Mutating a minibinder against Lentilactobacillus RelE

The target is the addiction module toxin RelE from Lentilactobacillus.

Target sequence: MDSQYQLVYFKEARDEYNQLDGSQLKIVNKGLNRIKAYGMTAGKQLSGNLKDCREIKHRKLGLRIIFRQDKRSIQIIQIISIGRRADKKVFKQAQTRIKKHHH

Starting binder sequence: DEVAYVIYLVSSPREIRRALRSARRLAEILRRLNGGRPVRVESSFVRSDSGEEFLHVSLEVLR

Here is the predicted structure of the unmutated complex.
Amino acid sequence: MDSQYQLVYFKEARDEYNQLDGSQLKIVNKGLNRIKAYGMTAGKQLSGNLKDCREIKHRKLGLRIIFRQDKRSIQIIQIISIGRRADKKVFKQAQTRIKKHHH
Amino acid sequence: DEVAYVIYLVSSPREIRRALRSARRLAEILRRLNGGRPVRVESSFVRSDSGEEFLHVSLEVLR
Repeated sequence: MDSQYQLVYFKEARDEYNQLDGSQLKIVNKGLNRIKAYGMTAGKQLSGNLKDCREIKHRKLGLRIIFRQDKRSIQIIQIISIGRRADKKVFKQAQTRIKKHHH
Repeated sequence: DEVAYVIYLVSSPREIRRALRSARRLAEILRRLNGGRPVRVESSFVRSDSGEEFLHVSLEVLR
């Protein structure tokens, strides 16, 4: 089955994915599959410094996936941060990573 | 200079081959976006604490 979108991870998001336990992984994979199928419309738009980003929420586990459209290809979506919302950590990390990454 | 990361959940040799084909298609996209510069594809297998197996792929655009 062909996906409509290709997901590309920031290095830090790949590392976060690797740290997920089994129940977290199942939930996050559902969100990632939605992004592969629907692209940016899979999530809700963020504001402020993250206005080019969207999020998928997994309220039961408090997990978020932060992602944005690649500027050069409509087929590629960048996975920026995966983590808990606690103390806005996942959003602060996304801001920092975007500032350091030039694509 | 640019490095992209992709993660594939895999459970069989067939799924590994499919993942590698997908990674090569992505490498071609990156090559075209970068003026035809070659892209190095590296892969490794990762097993999670829960026993899931993944193919991790990095795609580096070469100078």

All structures and binding effects here are predictions from modelled interfaces, not measurements.

1. Problem: The starting binder is the first template, the design a variant must beat. What does L26A+S50G do? Solution: The predicted effect is strongly negative. In the binder's first helix, Leu26 rests against target Gln6, Val8 and Ile76, whereas alanine reaches only Gln6, probably leaving a hydrophobic patch poorly covered. Gly50 also loses the serine's faint touch on target Gly22.

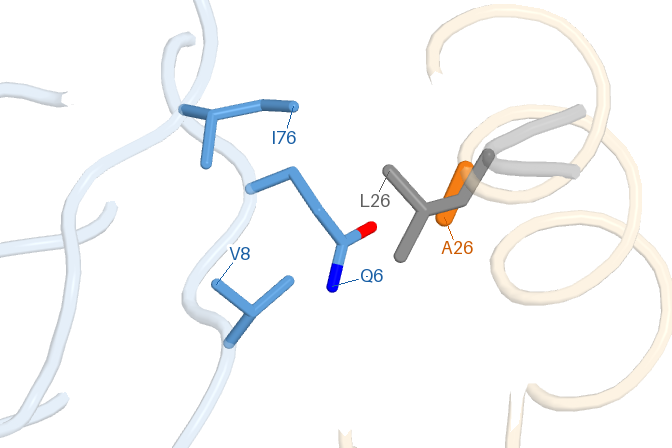
L26A beside target Gln6, Val8 and Ile76, with the old side chain gray, the new one orange and target residues blue. These views use one predicted model apiece and draw its polar contacts as dashes; the text counts only contacts that most of the models share.

2. Problem: How does V6W+S50Y, in the binder's first strand and a loop, fare? Solution: Its predicted effect is strongly negative. Val6 only grazed target Leu7 and Tyr9, and Ser50 grazed target Gly22. The aromatic replacements may be too bulky, but the variant has no reliable pose to show this.

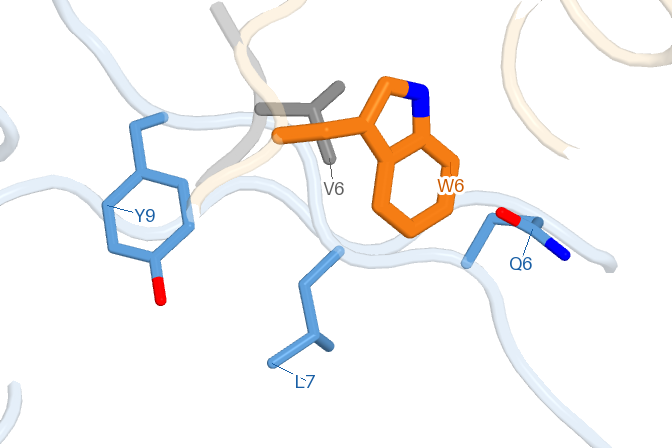
V6W laid onto the template's pose, near target Gln6, Leu7 and Tyr9.

3. Problem: What follows from I29M+L33K in the first helix? Solution: The predicted effect is sharply negative, and the binder's placement becomes uncertain. Ile29 lightly touched target Ser73, Gln75 and Ile76, while Leu33 lay against target Arg72. Lysine might repel that arginine, though its effect cannot be separated from methionine's.

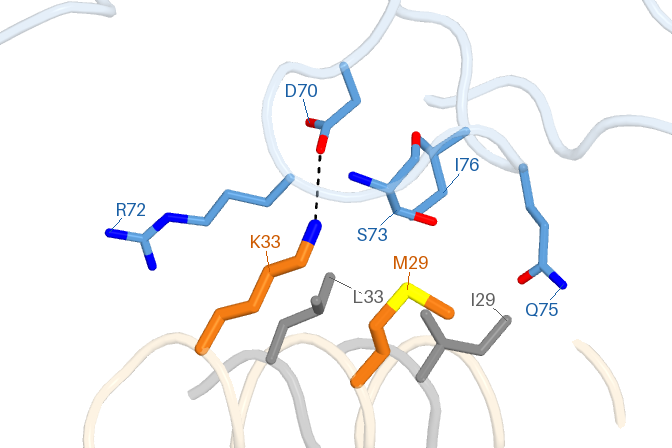
L33K and I29M near target Asp70, Arg72, Ser73, Gln75 and Ile76.

4. Problem: Does the first strand accept V6Y+I7L? Solution: The predicted effect is strongly negative. Ile7 sat against target Tyr9, Arg14 and Tyr17, and no dependable pose emerges for the variant. Both mutations remove beta-branched residues, which suit strands, so the strand itself may suffer.

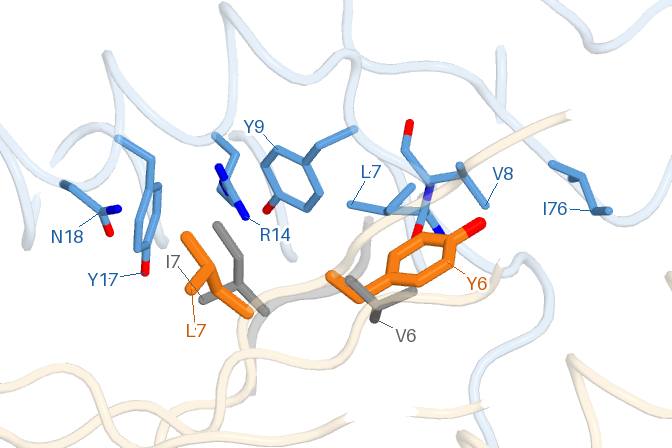
I7L and V6Y laid onto the template's pose, near target Leu7, Tyr9, Arg14 and Tyr17.

5. Problem: What does L30F+F54P do? Solution: A large negative effect is predicted. Helical Phe30 gains packing on target Val8, Arg72 and Ile76, but Pro54 gives up the phenylalanine's contacts with target Tyr17 and Leu25. Proline lacks a backbone NH and may distort the third strand, where binder His56 loses its hydrogen bond to target Asn18.

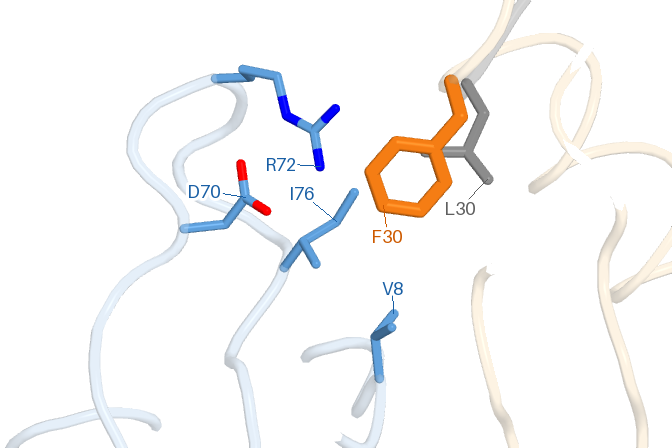
L30F beside target Val8, Asp70, Arg72 and Ile76.

6. Problem: How does replacing two glutamates in E2F+E52R turn out? Solution: The predicted effect is neutral, so the template stays. Phe2 loses the glutamate's salt bridge to target Arg72 and contact with His103, and Arg52 only brushes target Leu25, where Glu52 packed. New packing by binder Ile7, Leu9 and Ile29 may compensate.

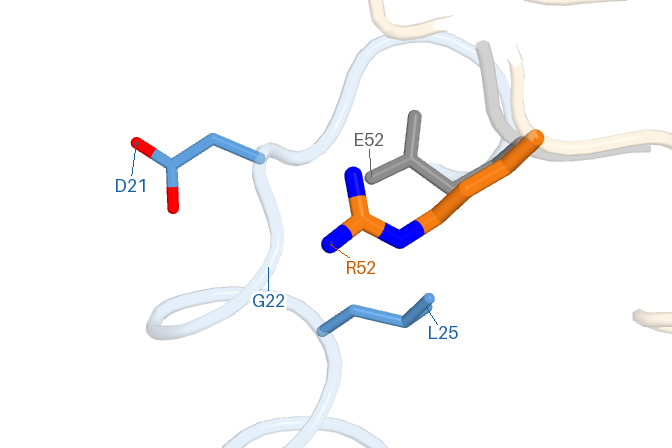
E52R near target Asp21, Gly22 and Leu25, with the old binder laid onto the new pose.

7. Problem: What about D49R+E52Q, in a loop and the third strand? Solution: The predicted effect is positive, and this variant becomes the template. Asp49 had no lasting contact, but the longer arginine lies against target Gln19 and hydrogen bonds to its backbone. Gln52 merely skims target Leu25, while binder Asn34 gains a hydrogen bond to target Arg72. Removing two negative charges near target Asp21 may also help.

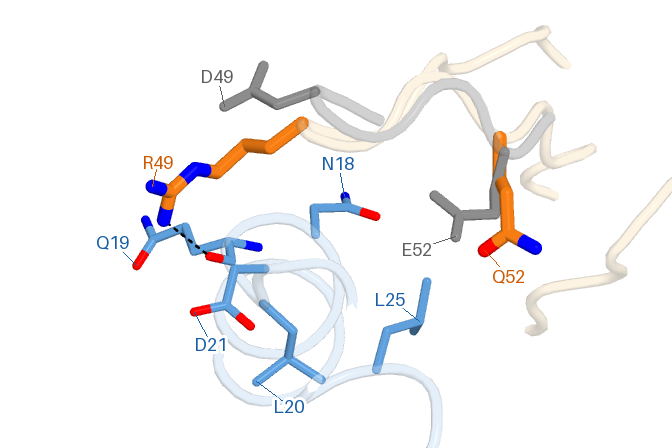
D49R and E52Q near target Asn18, Gln19, Asp21 and Leu25.

8. Problem: How do the smaller side chains of Y5H+I7V perform? Solution: Their predicted effect is strongly negative. His5 keeps the backbone pairing with target Tyr9 and swaps packing on target Arg14 for a hydrogen bond, while Val7 keeps the isoleucine's partners. Smaller residues may fill this surface less well. Binder Glu2 also loses its salt bridge, and Arg49 its bond to target Gln19.

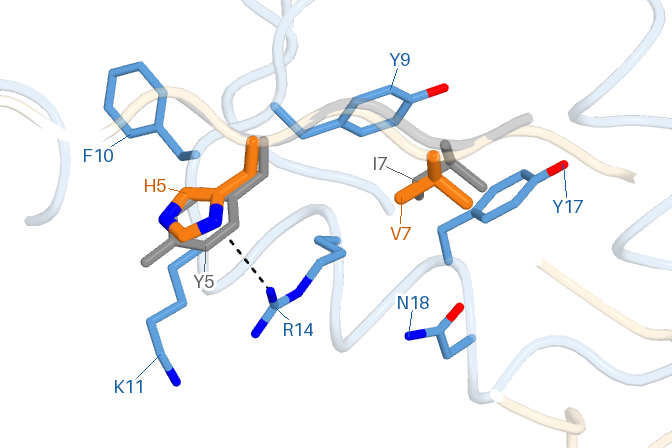
Y5H and I7V beside target Tyr9, Lys11, Arg14 and Tyr17.

9. Problem: What happens with S22R+F54I? Solution: The predicted effect is positive, and both mutations join the template. Helical Arg22 touches target Ser3 and Gln6 only faintly, much as serine touched Gln6. Ile54 just brushes target Tyr17, where phenylalanine packed against both Tyr17 and Leu25. These contacts do not explain the gain.

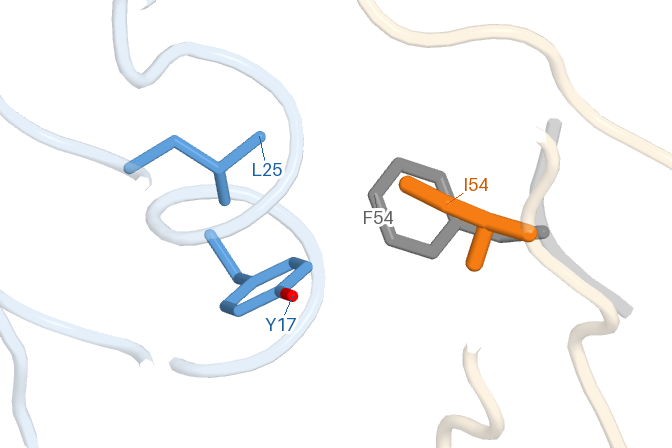
F54I beside target Tyr17 and Leu25.

10. Problem: What is the result of L9H+H56F? Solution: A negative effect is predicted. Loop residue His9 gains a hydrogen bond to target Tyr17, which leucine only grazed. Phe56 packs against target Arg14, Tyr17 and Asn18 but cannot make the histidine's hydrogen bond to Asn18, a possible cause of the decline.

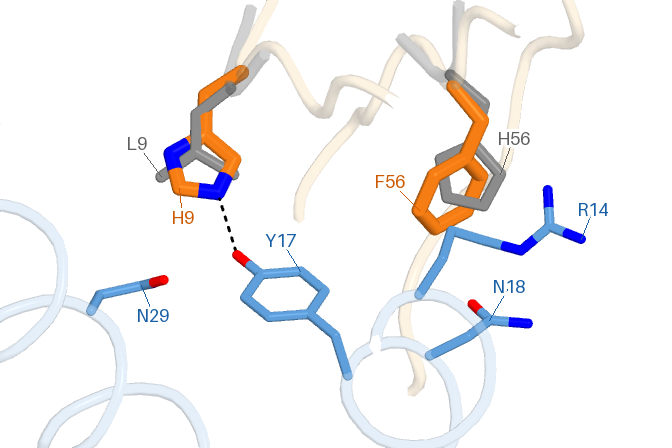
H56F and L9H near target Arg14, Tyr17, Asn18 and Asn29.

11. Problem: How does R25E+S48T, in the first helix and second strand, compare? Solution: The predicted effect is positive, making it the new template. Ser48 hardly reached target Leu25, whereas threonine, with its extra methyl, nestles against target Tyr17 and Asn18. Glu25 replaces an arginine without stable contacts and sits near the like charge of target Asp2. However, binder Arg21 now forms a salt bridge with Asp2, Arg22 packs against it, and Tyr8 hydrogen bonds to target Gln6. Neither mutation can be credited alone.

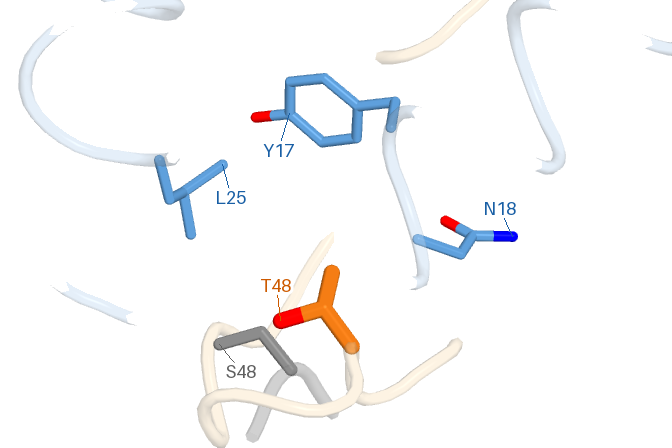
S48T near target Tyr17, Asn18 and Leu25.

12. Problem: What does Y5L+R22Q do? Solution: The predicted effect is negative. Leu5 keeps the backbone pairing with target Tyr9 but no longer packs against it. In this template, Arg22 contacts target Asp2 and Gln6 and hydrogen bonds to Ser3 and Gln6. The shorter, uncharged glutamine retains only a backbone-mediated bond with Gln6. Either loss could matter.

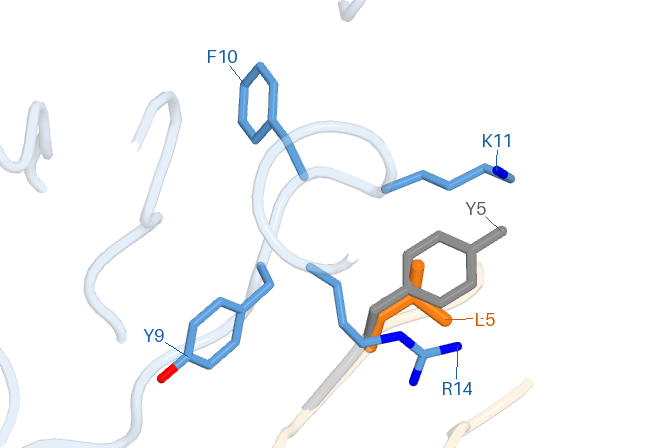
Y5L beside target Tyr9, Phe10, Lys11 and Arg14.

13. Problem: Does L9Q+R18K alter the picture? Solution: The predicted effect is essentially neutral, and the template is kept. Gln9 turns a slight touch on target Asn29 into packing and a hydrogen bond. Helical Lys18 keeps the arginine's bond to the backbone of target Met1 but loses the salt bridge to target Asp2. Gain and loss may cancel.

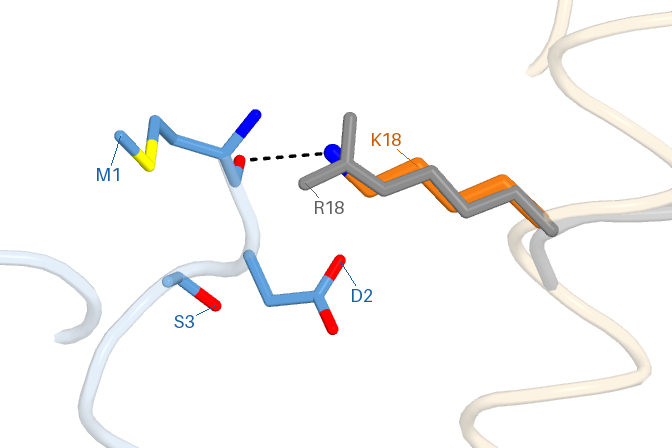
R18K beside target Met1, Asp2 and Ser3.

14. Problem: How does L26I+S50Y fare? Solution: Its predicted effect is negative. Ile26 contacts target Gln6 and Val8 but misses Ile76, which leucine reached, suggesting that side-chain shape matters here. Tyr50 lies against target Asp21, as serine did. Binder Arg21 loses its salt bridge, and Tyr8 its hydrogen bond.

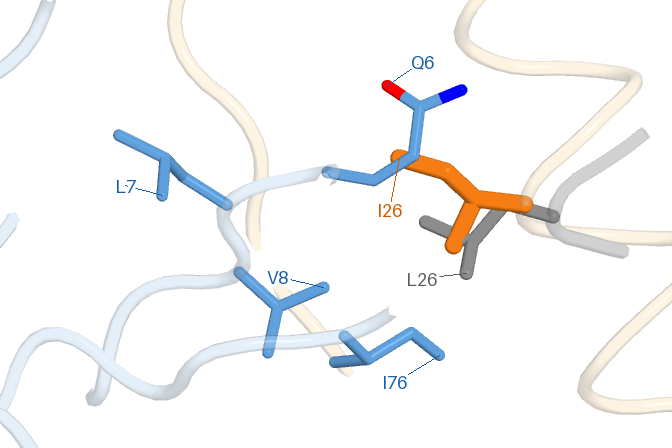
L26I near target Gln6, Leu7, Val8 and Ile76.

15. Problem: What comes of A4P+Y5W in the first strand? Solution: The predicted effect is strongly negative. Pro4 still meets target Val8, and Trp5 keeps all the tyrosine's partners. Yet binder Glu2 lets go of target Arg72 and His103, and Leu26 leaves target Val8. A rigid proline or a larger ring may shift the strand's fit.

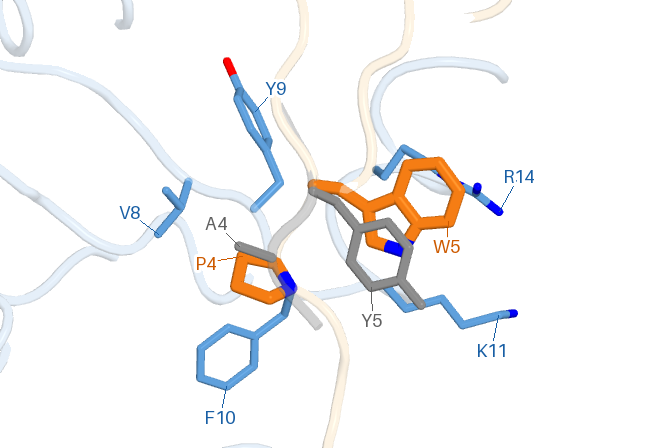
Y5W and A4P beside target Val8, Tyr9, Lys11 and Arg14.

16. Problem: What does V6Y+R22N do? Solution: A strongly negative effect is predicted. Tyr6 gains contact with target Val8 while binder Ala4 loses it, hinting at crowding. Asn22 only rests against target Gln6, without any of the arginine's hydrogen bonds, and binder Arg18 loses its bond to target Met1.

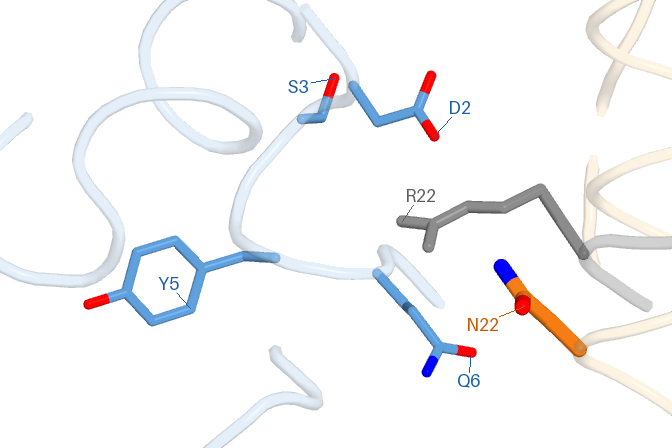
R22N near target Asp2, Ser3, Tyr5 and Gln6.

17. Problem: How does L26R+I54V turn out? Solution: The predicted effect is strongly negative. Arg26 contacts target Gln6 and hydrogen bonds to the backbone of target Leu7, but abandons Val8 and Ile76, a greasy patch that probably suits leucine better. Val54 scarcely reaches target Tyr17, against which Ile54 packs in this template.

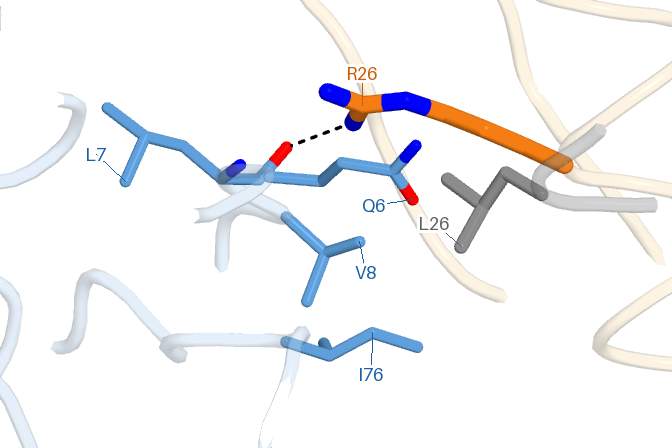
L26R near target Gln6, Leu7, Val8 and Ile76.

The best design overall is variant 11, carrying S22R+R25E+S48T+D49R+E52Q+F54I. Its modelled interface is confident, and it is predicted to bind far better than the starting design.

Final binder sequence: DEVAYVIYLVSSPREIRRALRRARELAEILRRLNGGRPVRVESSFVRTRSGQEILHVSLEVLR

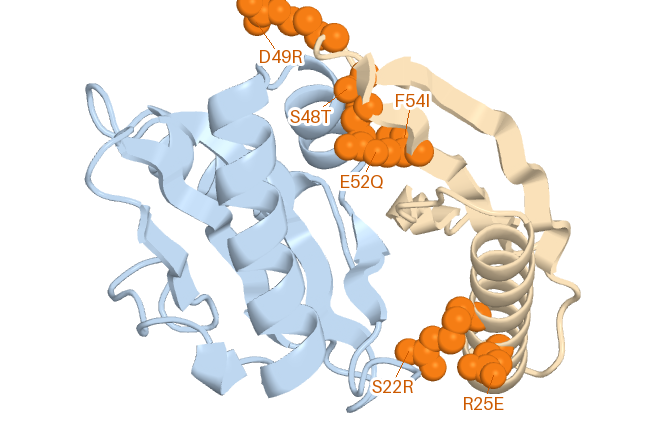
The final complex, with the target pale blue, the binder pale orange and side chains that differ from the start as orange spheres.

What does this target want? Mutations always came in pairs, so preferences at single positions are inferences. The predictions favor a binder strand that pairs with target Tyr9, with Ala4 against target Val8 and with Tyr5 and Ile7 covering target Tyr9, Lys11, Arg14 and Tyr17. On the binder's helix, they favor leucine at 26 for target Val8 and Ile76, nonpolar residues at 29 and 33, and long, positive side chains at 18, 21 and 22 around target Met1, Asp2 and Ser3. Around target Tyr17 to Gln19, they favor binder Thr48 and Ile54 for packing, with Arg49 and His56 for hydrogen bonds. Binder Glu2 pairs with target Arg72, though one variant lost that bridge without net cost.

The predictions argue against proline in the binder's strands, aromatics at position 6, shorter side chains at 22 once arginine is in place, and replacing Tyr5, Ile7 or Leu26, even with similar residues.